Substitutions in a minibinder against a CopY family regulator

The target is a CopY family transcriptional regulator from Planctomycetota, possibly a single domain of it, with this sequence: MGKQLKFNFNPFKEGLNHVLGTLEKDIMEVLWKHGESSVKDILDTLPAGRNISYSAVITVTNRMTKKALLQKRKVGKAYFYTPIYDREKFFEIISKKVVEGISGFSLQSAMVHFVDYMSQMDPEKIEYFSKLIESKRQSLSKKR

The site spans a helical surface and neighbouring strands joined by a loop, and is rich in lysine and tyrosine. The starting design, an 86-residue minibinder, is the first baseline: PSREEMIATLVEAVDAAVNEMLDRGEDLGEDDLYEKGLDVVEERFGDEFESDDEEDEVAEAAVQELMRRWANGEGQSPYRRYRRRR

Computed backbone of the complex, before any changes:
């Protein structure tokens, strides 16, 4: 397993930005798509229009390594980075940690606030959630 | 401490750390300087920042200032050899 994955959850952001900064997200996406990459490769592949310096990418990838998001190896004076987890495993780990964190406070309160939040979303997401709950209820009813 | 005060402290600390690494014979590139900068910022001022982004910016600034000083022949930097060798 190596180093423990560390992150800060920000509920006011979207998608991966709940647990990753914007640059961190972009770097993870580059590495998941292109495989092991140097800082120069990452910088050259980042989305166009980013005002990101080479030194900023170096600093962020080193922090991501300390946070157990990346691993690195040295070839000469350069470092090459890979994600520790593929995209699907990373999302699985993050989802479990978020649920565990919320459950440690108050599951009832978290559920009320989640439903309140979802009332602000479009009806399709609310309907998806409703169907998911009903499916789980039926699954639990079949078990004694 | 102010951002400027932190950077001044960090420049000296990173300079000292890099000189120790070179004295041990380590083969250092630019990436190693920024890695050391982040290590030193976290060690000396890790509690002063509300976000990783802020800490990263300060670490980056300190390393850039150190390299600027080395390029101008300031201090007792191993990177004086770098300027002279071109």
């Amino acid at each position: 397993m190596g180093k423990q994955l560390k992150f800060n959850f920000n509920p006011f952001k979207e998608g991966l930005n709940h647990v990753l900064g914007t640059l961190e997200k972009d770097i993870m996406e580059v590495l998941w798509k292109h495989g092991e990459s140097s800082v120069k490769d990452i910088l050259d592949t980042l989305p166009a229009g980013r005002n990101i310096s080479y030194s900023a990418v170096i600093t962020v990838t080193n922090r991501m390594t300390k946070k157990a998001l990346l691993q690195k190896r040295k070839v000469g004076k350069a470092y090459f980075y890979t994600p520790i987890y593929d995209r699907e495993k990373f999302f699985e780990i993050i989802s479990k940690k978020v649920v565990e964190g919320i459950s440690g406070f108050s599951l009832q309160s978290a559920m009320v606030h989640f439903v309140d939040y979802m009332s602000q979303m479009d009806p399709e997401k609310i309907e998806y959630f409703s169907k998911l709950i009903e499916s789980k209820r039926q699954s639990l009813s079949k078990k004694r | 401490p102010s951002r400027e005060e932190m950077i001044a402290t960090l420049v000296e600390a990173v300079d000292a750390a890099v000189n120790e690494m070179l004295d041990r014979g380590e083969d250092l590139g630019e990436d190693d300087l920024y890695e050391k900068g982040l290590d030193v910022v976290e060690e000396r001022f890790g509690d002063e920042f509300e976000s990783d982004d802020e800490e990263d910016e300060v670490a980056e600034a300190a390393v850039q200032e150190l390299m600027r000083r080395w390029a101008n022949g300031e201090g007792q930097s191993p990177y004086r050899r770098y300027r002279r060798r071109r």

All structures and effects on binding here are computed rather than measured, so they may be mistaken.

The first candidate, Glu60→Asp, ranks about level with the baseline. In the binder's third helix, the glutamate hydrogen-bonds to target Ser55 and the backbone of Ala56. Aspartate keeps only the Ser55 bond, which suggests that the extra reach matters little. Glu60 stays.

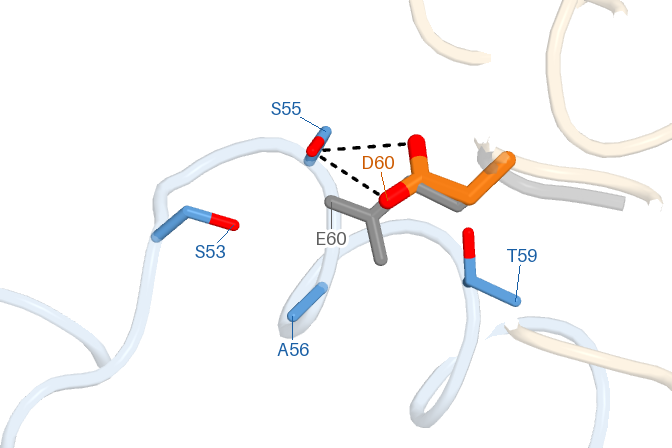
Glu60→Asp near target Ser55, Ala56 and Thr59, with the old side chain gray, the new one orange and target residues blue. In every panel, a dashed line is a polar contact in that particular model; the text counts only contacts that most of the models share.

Leu28→Phe is predicted to be tolerated, with no real gain, and is not kept. Either side chain at this binder loop position only grazes target Lys77, and small shifts in contacts elsewhere have no evident net effect.

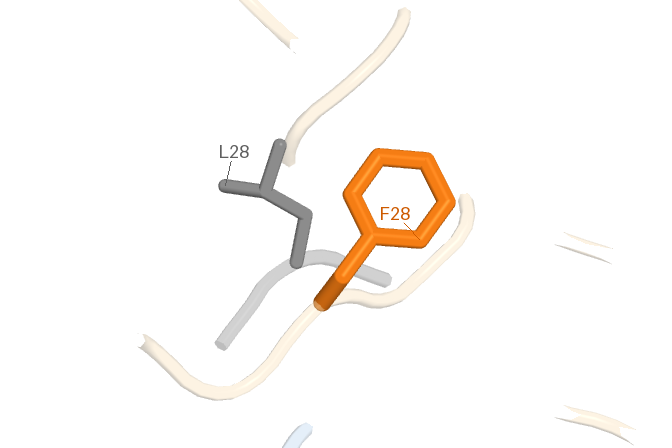
Leu28→Phe, with no target residue close enough to draw.

Asp32→Asn ranks lower. In the second helix, the aspartate forms a salt bridge with target Lys74 and a hydrogen bond with Tyr79. The variant cannot be placed reliably on the target. Since asparagine has nearly the same shape, the lost charge is the likely cause.

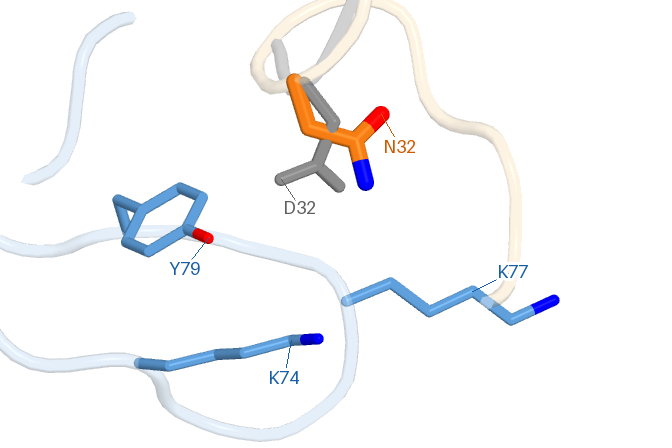
Asp32→Asn beside target Lys74, Lys77 and Tyr79.

Glu30→Gln + Asp31→Ile + Glu35→Lys + Asp56→Ile is a far poorer predicted binder, with no dependable pose. In the baseline, Glu35 pairs with target Lys72 and Asp56 with target Arg63. Removing four acids and adding a lysine probably suits this basic surface badly, though no single substitution can be blamed.

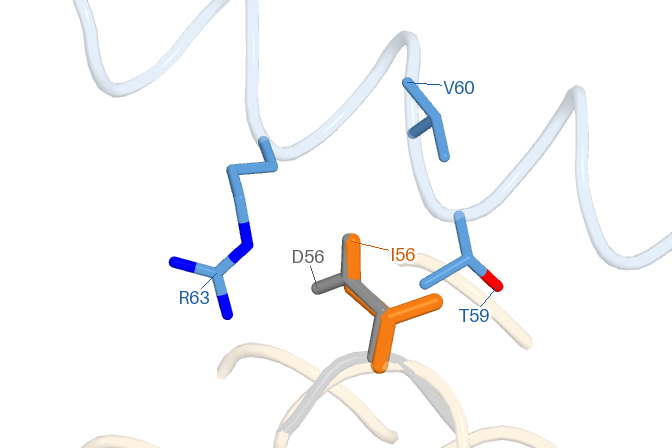
Asp56→Ile, laid onto the earlier pose, near target Thr59, Val60 and Arg63.

Asp52→Glu ranks higher and becomes the baseline. This third-helix aspartate pairs with target Arg63. The longer glutamate still rests against Arg63 but reaches target Lys67 for a salt bridge, which seems to outweigh approaching the like charge of target Glu24.

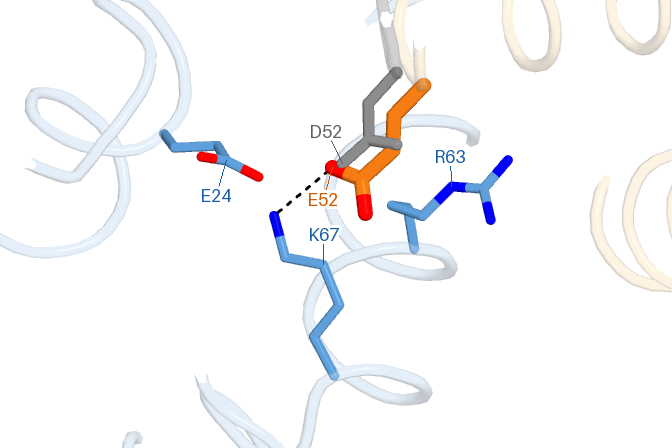
Asp52→Glu among target Glu24, Arg63 and Lys67.

Glu30→Asp + Asp31→Glu + Gly37→Ala + Glu60→Asp is predicted to be advantageous, and all four are carried forward. In the second helix, Asp30 hydrogen-bonds to target Tyr54, which the glutamate hardly met. Glu31 retains the packing against target Ile58 and Tyr79, adding contact with Val39 and a hydrogen bond to the Tyr79 backbone. Binder Ala37 makes no lasting contact, and Asp60 keeps the bond to target Ser55. This candidate alone cannot apportion the gain.

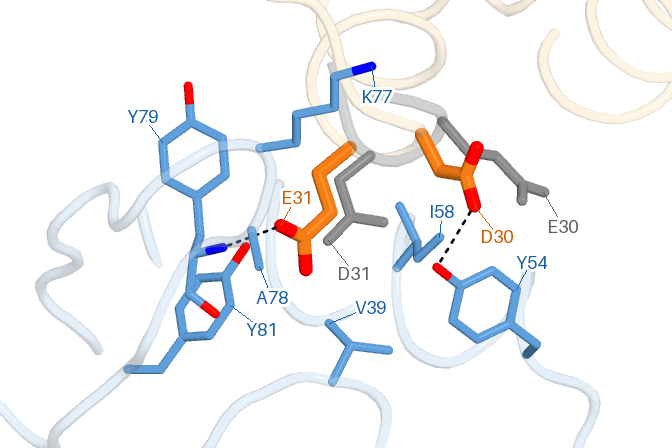
Asp31→Glu and Glu30→Asp near target Val39, Tyr54, Ile58 and Tyr79.

Gly29→Tyr ranks far worse. The loop glycine only brushes target Lys77, whereas tyrosine lies against both Lys74 and Lys77. However, binder Asp27 loses its backbone hydrogen bond to Lys74 and its salt bridge and packing with Lys77. The ring apparently displaces interactions worth more than its own.

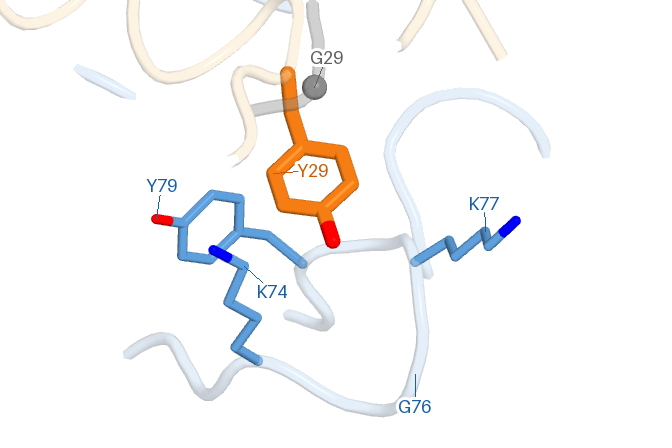
Gly29→Tyr beside target Lys74, Gly76, Lys77 and Tyr79.

With Asp30→Tyr + Tyr34→Leu + Leu38→Trp + Glu52→Trp, predicted affinity is far lower, and no reliable complex emerges. The acids that engage target Tyr54, Arg63 and Lys67 are gone, and the side chains lying along target Ile58, Thr59 and Asn62 change shape. Lost charge and added bulk may both contribute.

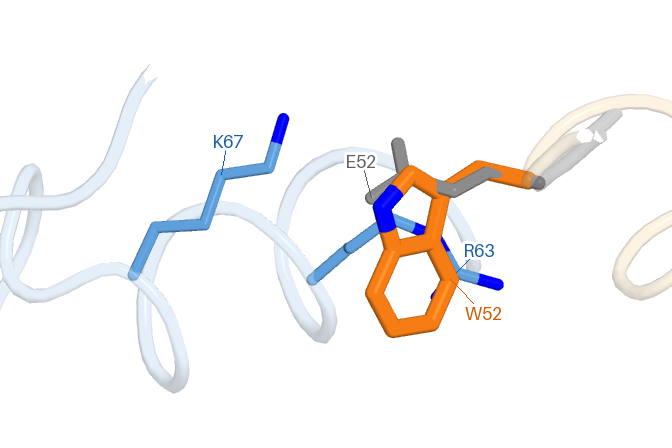
Glu52→Trp, laid onto the earlier pose, near target Arg63 and Lys67.

Glu31→Met is predicted to be highly damaging. Methionine preserves the packing against target Val39, Ile58 and Tyr79 but loses the hydrogen bond to the Tyr79 backbone, and binder Asp27 loses its salt bridge. Filling this space seems insufficient without the carboxylate.

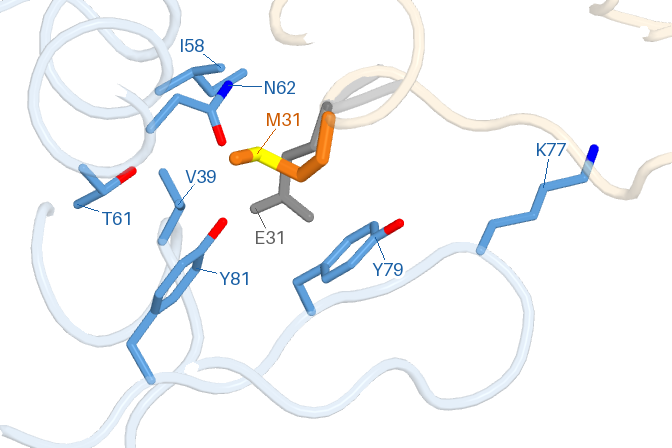
Glu31→Met among target Val39, Ile58, Tyr79 and Tyr81.

Asp32→Tyr ranks far lower, and its placement is uncertain. Like asparagine, tyrosine cannot supply the salt bridge to target Lys74, and its ring may also crowd target Tyr79.

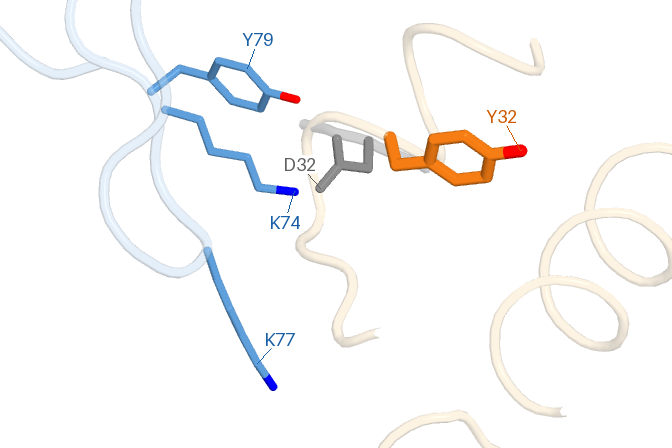
Asp32→Tyr, laid onto the earlier pose, near target Lys74, Lys77 and Tyr79.

Glu31→Trp gives a much poorer predicted binder with no trustworthy pose. Tryptophan lacks the carboxylate, as methionine does, and may be too large for the space among target Val39, Ile58 and Tyr79.

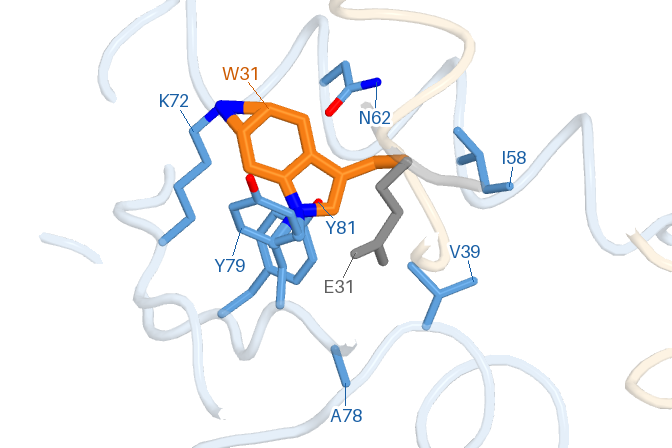
Glu31→Trp near target Val39, Ile58, Tyr79 and Tyr81.

Leu38→Gly ranks worse. The second-helix leucine sits against target Thr59 and Asn62, while glycine only skims Lys66. The lost packing probably matters, and glycine may also loosen the helix.

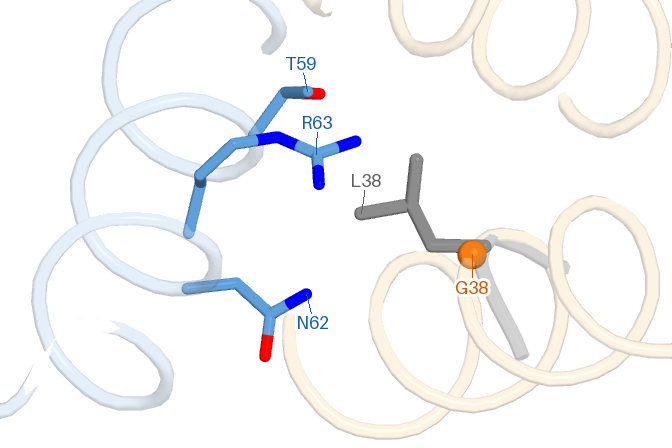
Leu38→Gly opposite target Thr59, Asn62 and Arg63.

Val18→Ala ranks better and joins the baseline. Neither residue at this first-helix position has steady contact with the target. Elsewhere, binder Tyr82 gains a backbone hydrogen bond to target Lys77, and binder Asp27 trades its Lys77 salt bridge for contact with target Gly76. The fold may settle differently, but the contacts give no direct explanation.

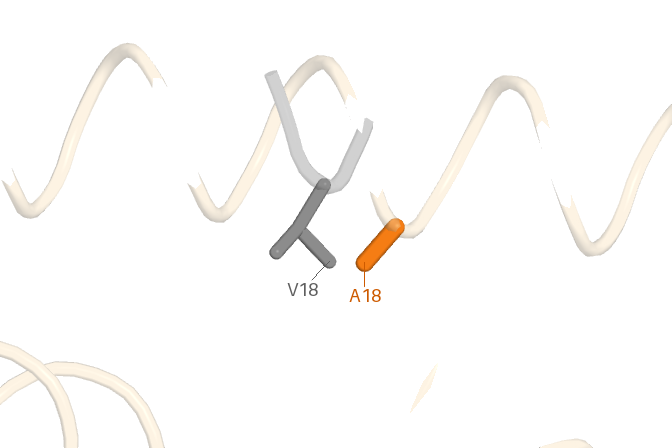
Val18→Ala, with no target residue within drawing range.

Glu31→Ser + Glu52→Lys + Asp60→Glu + Arg84→Glu ranks far lower and has no convincing bound arrangement. Serine is probably too short to replace Glu31, which in this baseline hydrogen-bonds to target Tyr81, and lysine reverses the charge that paired with target Lys67. Both are plausible causes, but neither is isolated.

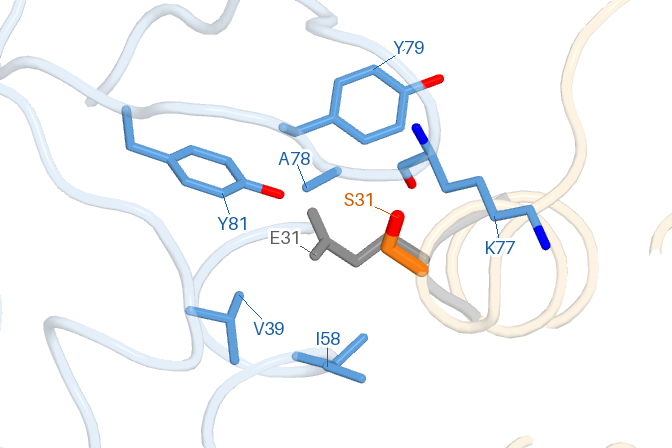
Glu31→Ser, laid onto the earlier pose, near target Val39, Ile58, Tyr79 and Tyr81.

Ala37→Gly lowers predicted affinity. Neither residue holds a target contact, yet binder Asp30 loses its hydrogen bond to target Tyr54, and binder Tyr34 its contact with target Thr59. This reversal isolates a benefit of alanine, probably from steadying the second helix.

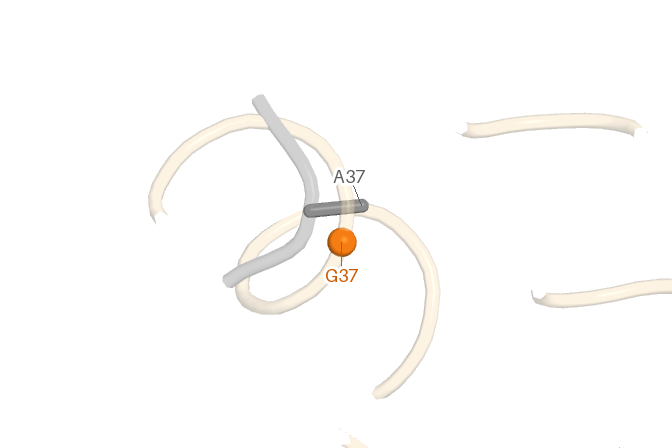
Ala37→Gly, with no target residue near enough to show.

Leu38→Glu is predicted to be damaging. Glutamate makes only glancing contact with target Thr59, Asn62 and Lys66, and binder Tyr34 also comes away from Thr59. Together with the glycine result, this suggests that the position needs nonpolar packing, despite the basic residues nearby.

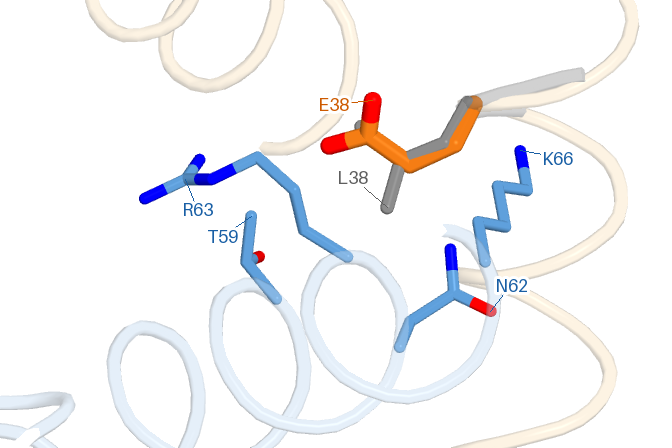
Leu38→Glu facing target Thr59, Asn62, Arg63 and Lys66.

Asn19→Asp + Asp30→Glu + Asp56→Ser + Asp60→Arg ranks much worse. Binder position 19 stays out of the interface. Glu30 touches target Tyr54 and Ile58 without the Tyr54 hydrogen bond, Ser56 reduces the salt bridge with target Arg63 to a hydrogen bond, and Arg60 lies against target Ser55 and Thr59 without the Ser55 bond. These polar losses may add up, though their shares are unknown.

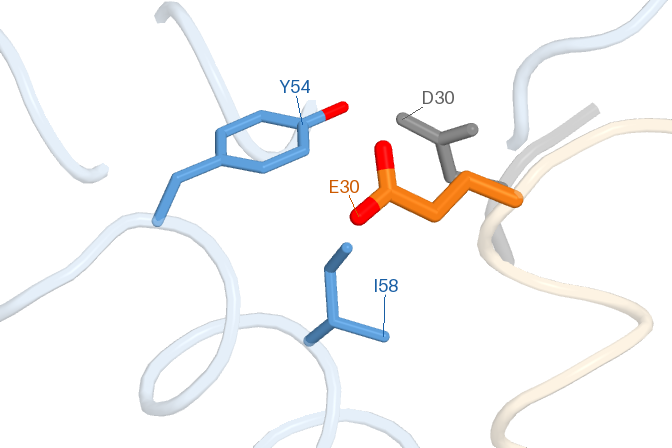
Asp30→Glu beside target Tyr54 and Ile58.

Glu35→Trp is a poorer predicted binder. From the second helix, tryptophan spreads over target Asn62, Thr65, Lys66 and Lys72 and hydrogen-bonds to Tyr81. The salt bridge to Lys72 disappears, as does binder Asp30's bond to target Tyr54, and the broader contact apparently fails to compensate.

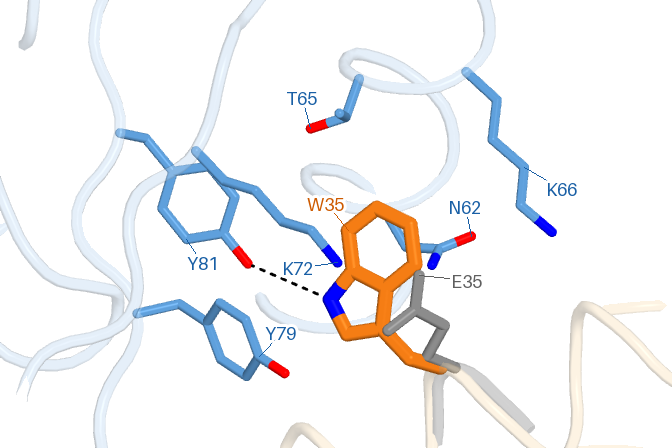
Glu35→Trp among target Asn62, Thr65, Lys66, Lys72 and Tyr81.

The best design overall carries Val18→Ala + Glu30→Asp + Asp31→Glu + Gly37→Ala + Asp52→Glu + Glu60→Asp. It ranks far higher than the start and has a confidently predicted interface. Its sequence is: PSREEMIATLVEAVDAAANEMLDRGEDLGDEDLYEKALDVVEERFGDEFESEDEEDEVADAAVQELMRRWANGEGQSPYRRYRRRR

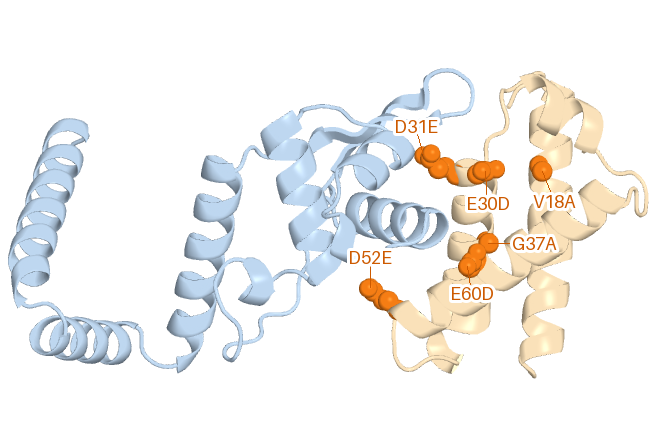
The final complex, with the target pale blue, the binder pale orange and side chains that differ from the start as orange spheres.

The predictions favor an acidic face on the binder's second and third helices, matched to the target's basic residues. Binder Asp32 pairs with target Lys74, Glu35 with Lys72, Asp39 and Glu42 with Lys66, Glu52 with Lys67, and Glu55 and Asp56 with Arg63. Single substitutions support an acid at 32 and 35, the longer glutamate at 52, and a glutamate at 31 that both packs and hydrogen-bonds near target Tyr79 and Tyr81. Aspartates at 30 and 60 bond to target Tyr54 and Ser55, although the benefit at 30 is not isolated and either acid appears acceptable at 60.

Among these polar contacts, the models favor binder Tyr34 and a nonpolar Leu38 lying along the target helix, with glycine at 29 leaving room for Asp27 and alanine at 18 and 37 away from the interface. They disfavor removing or reversing interface charges, placing large aromatics at 29, 31, 32 or 35, putting glycine at 37 or 38, and trading Leu38 for another acid.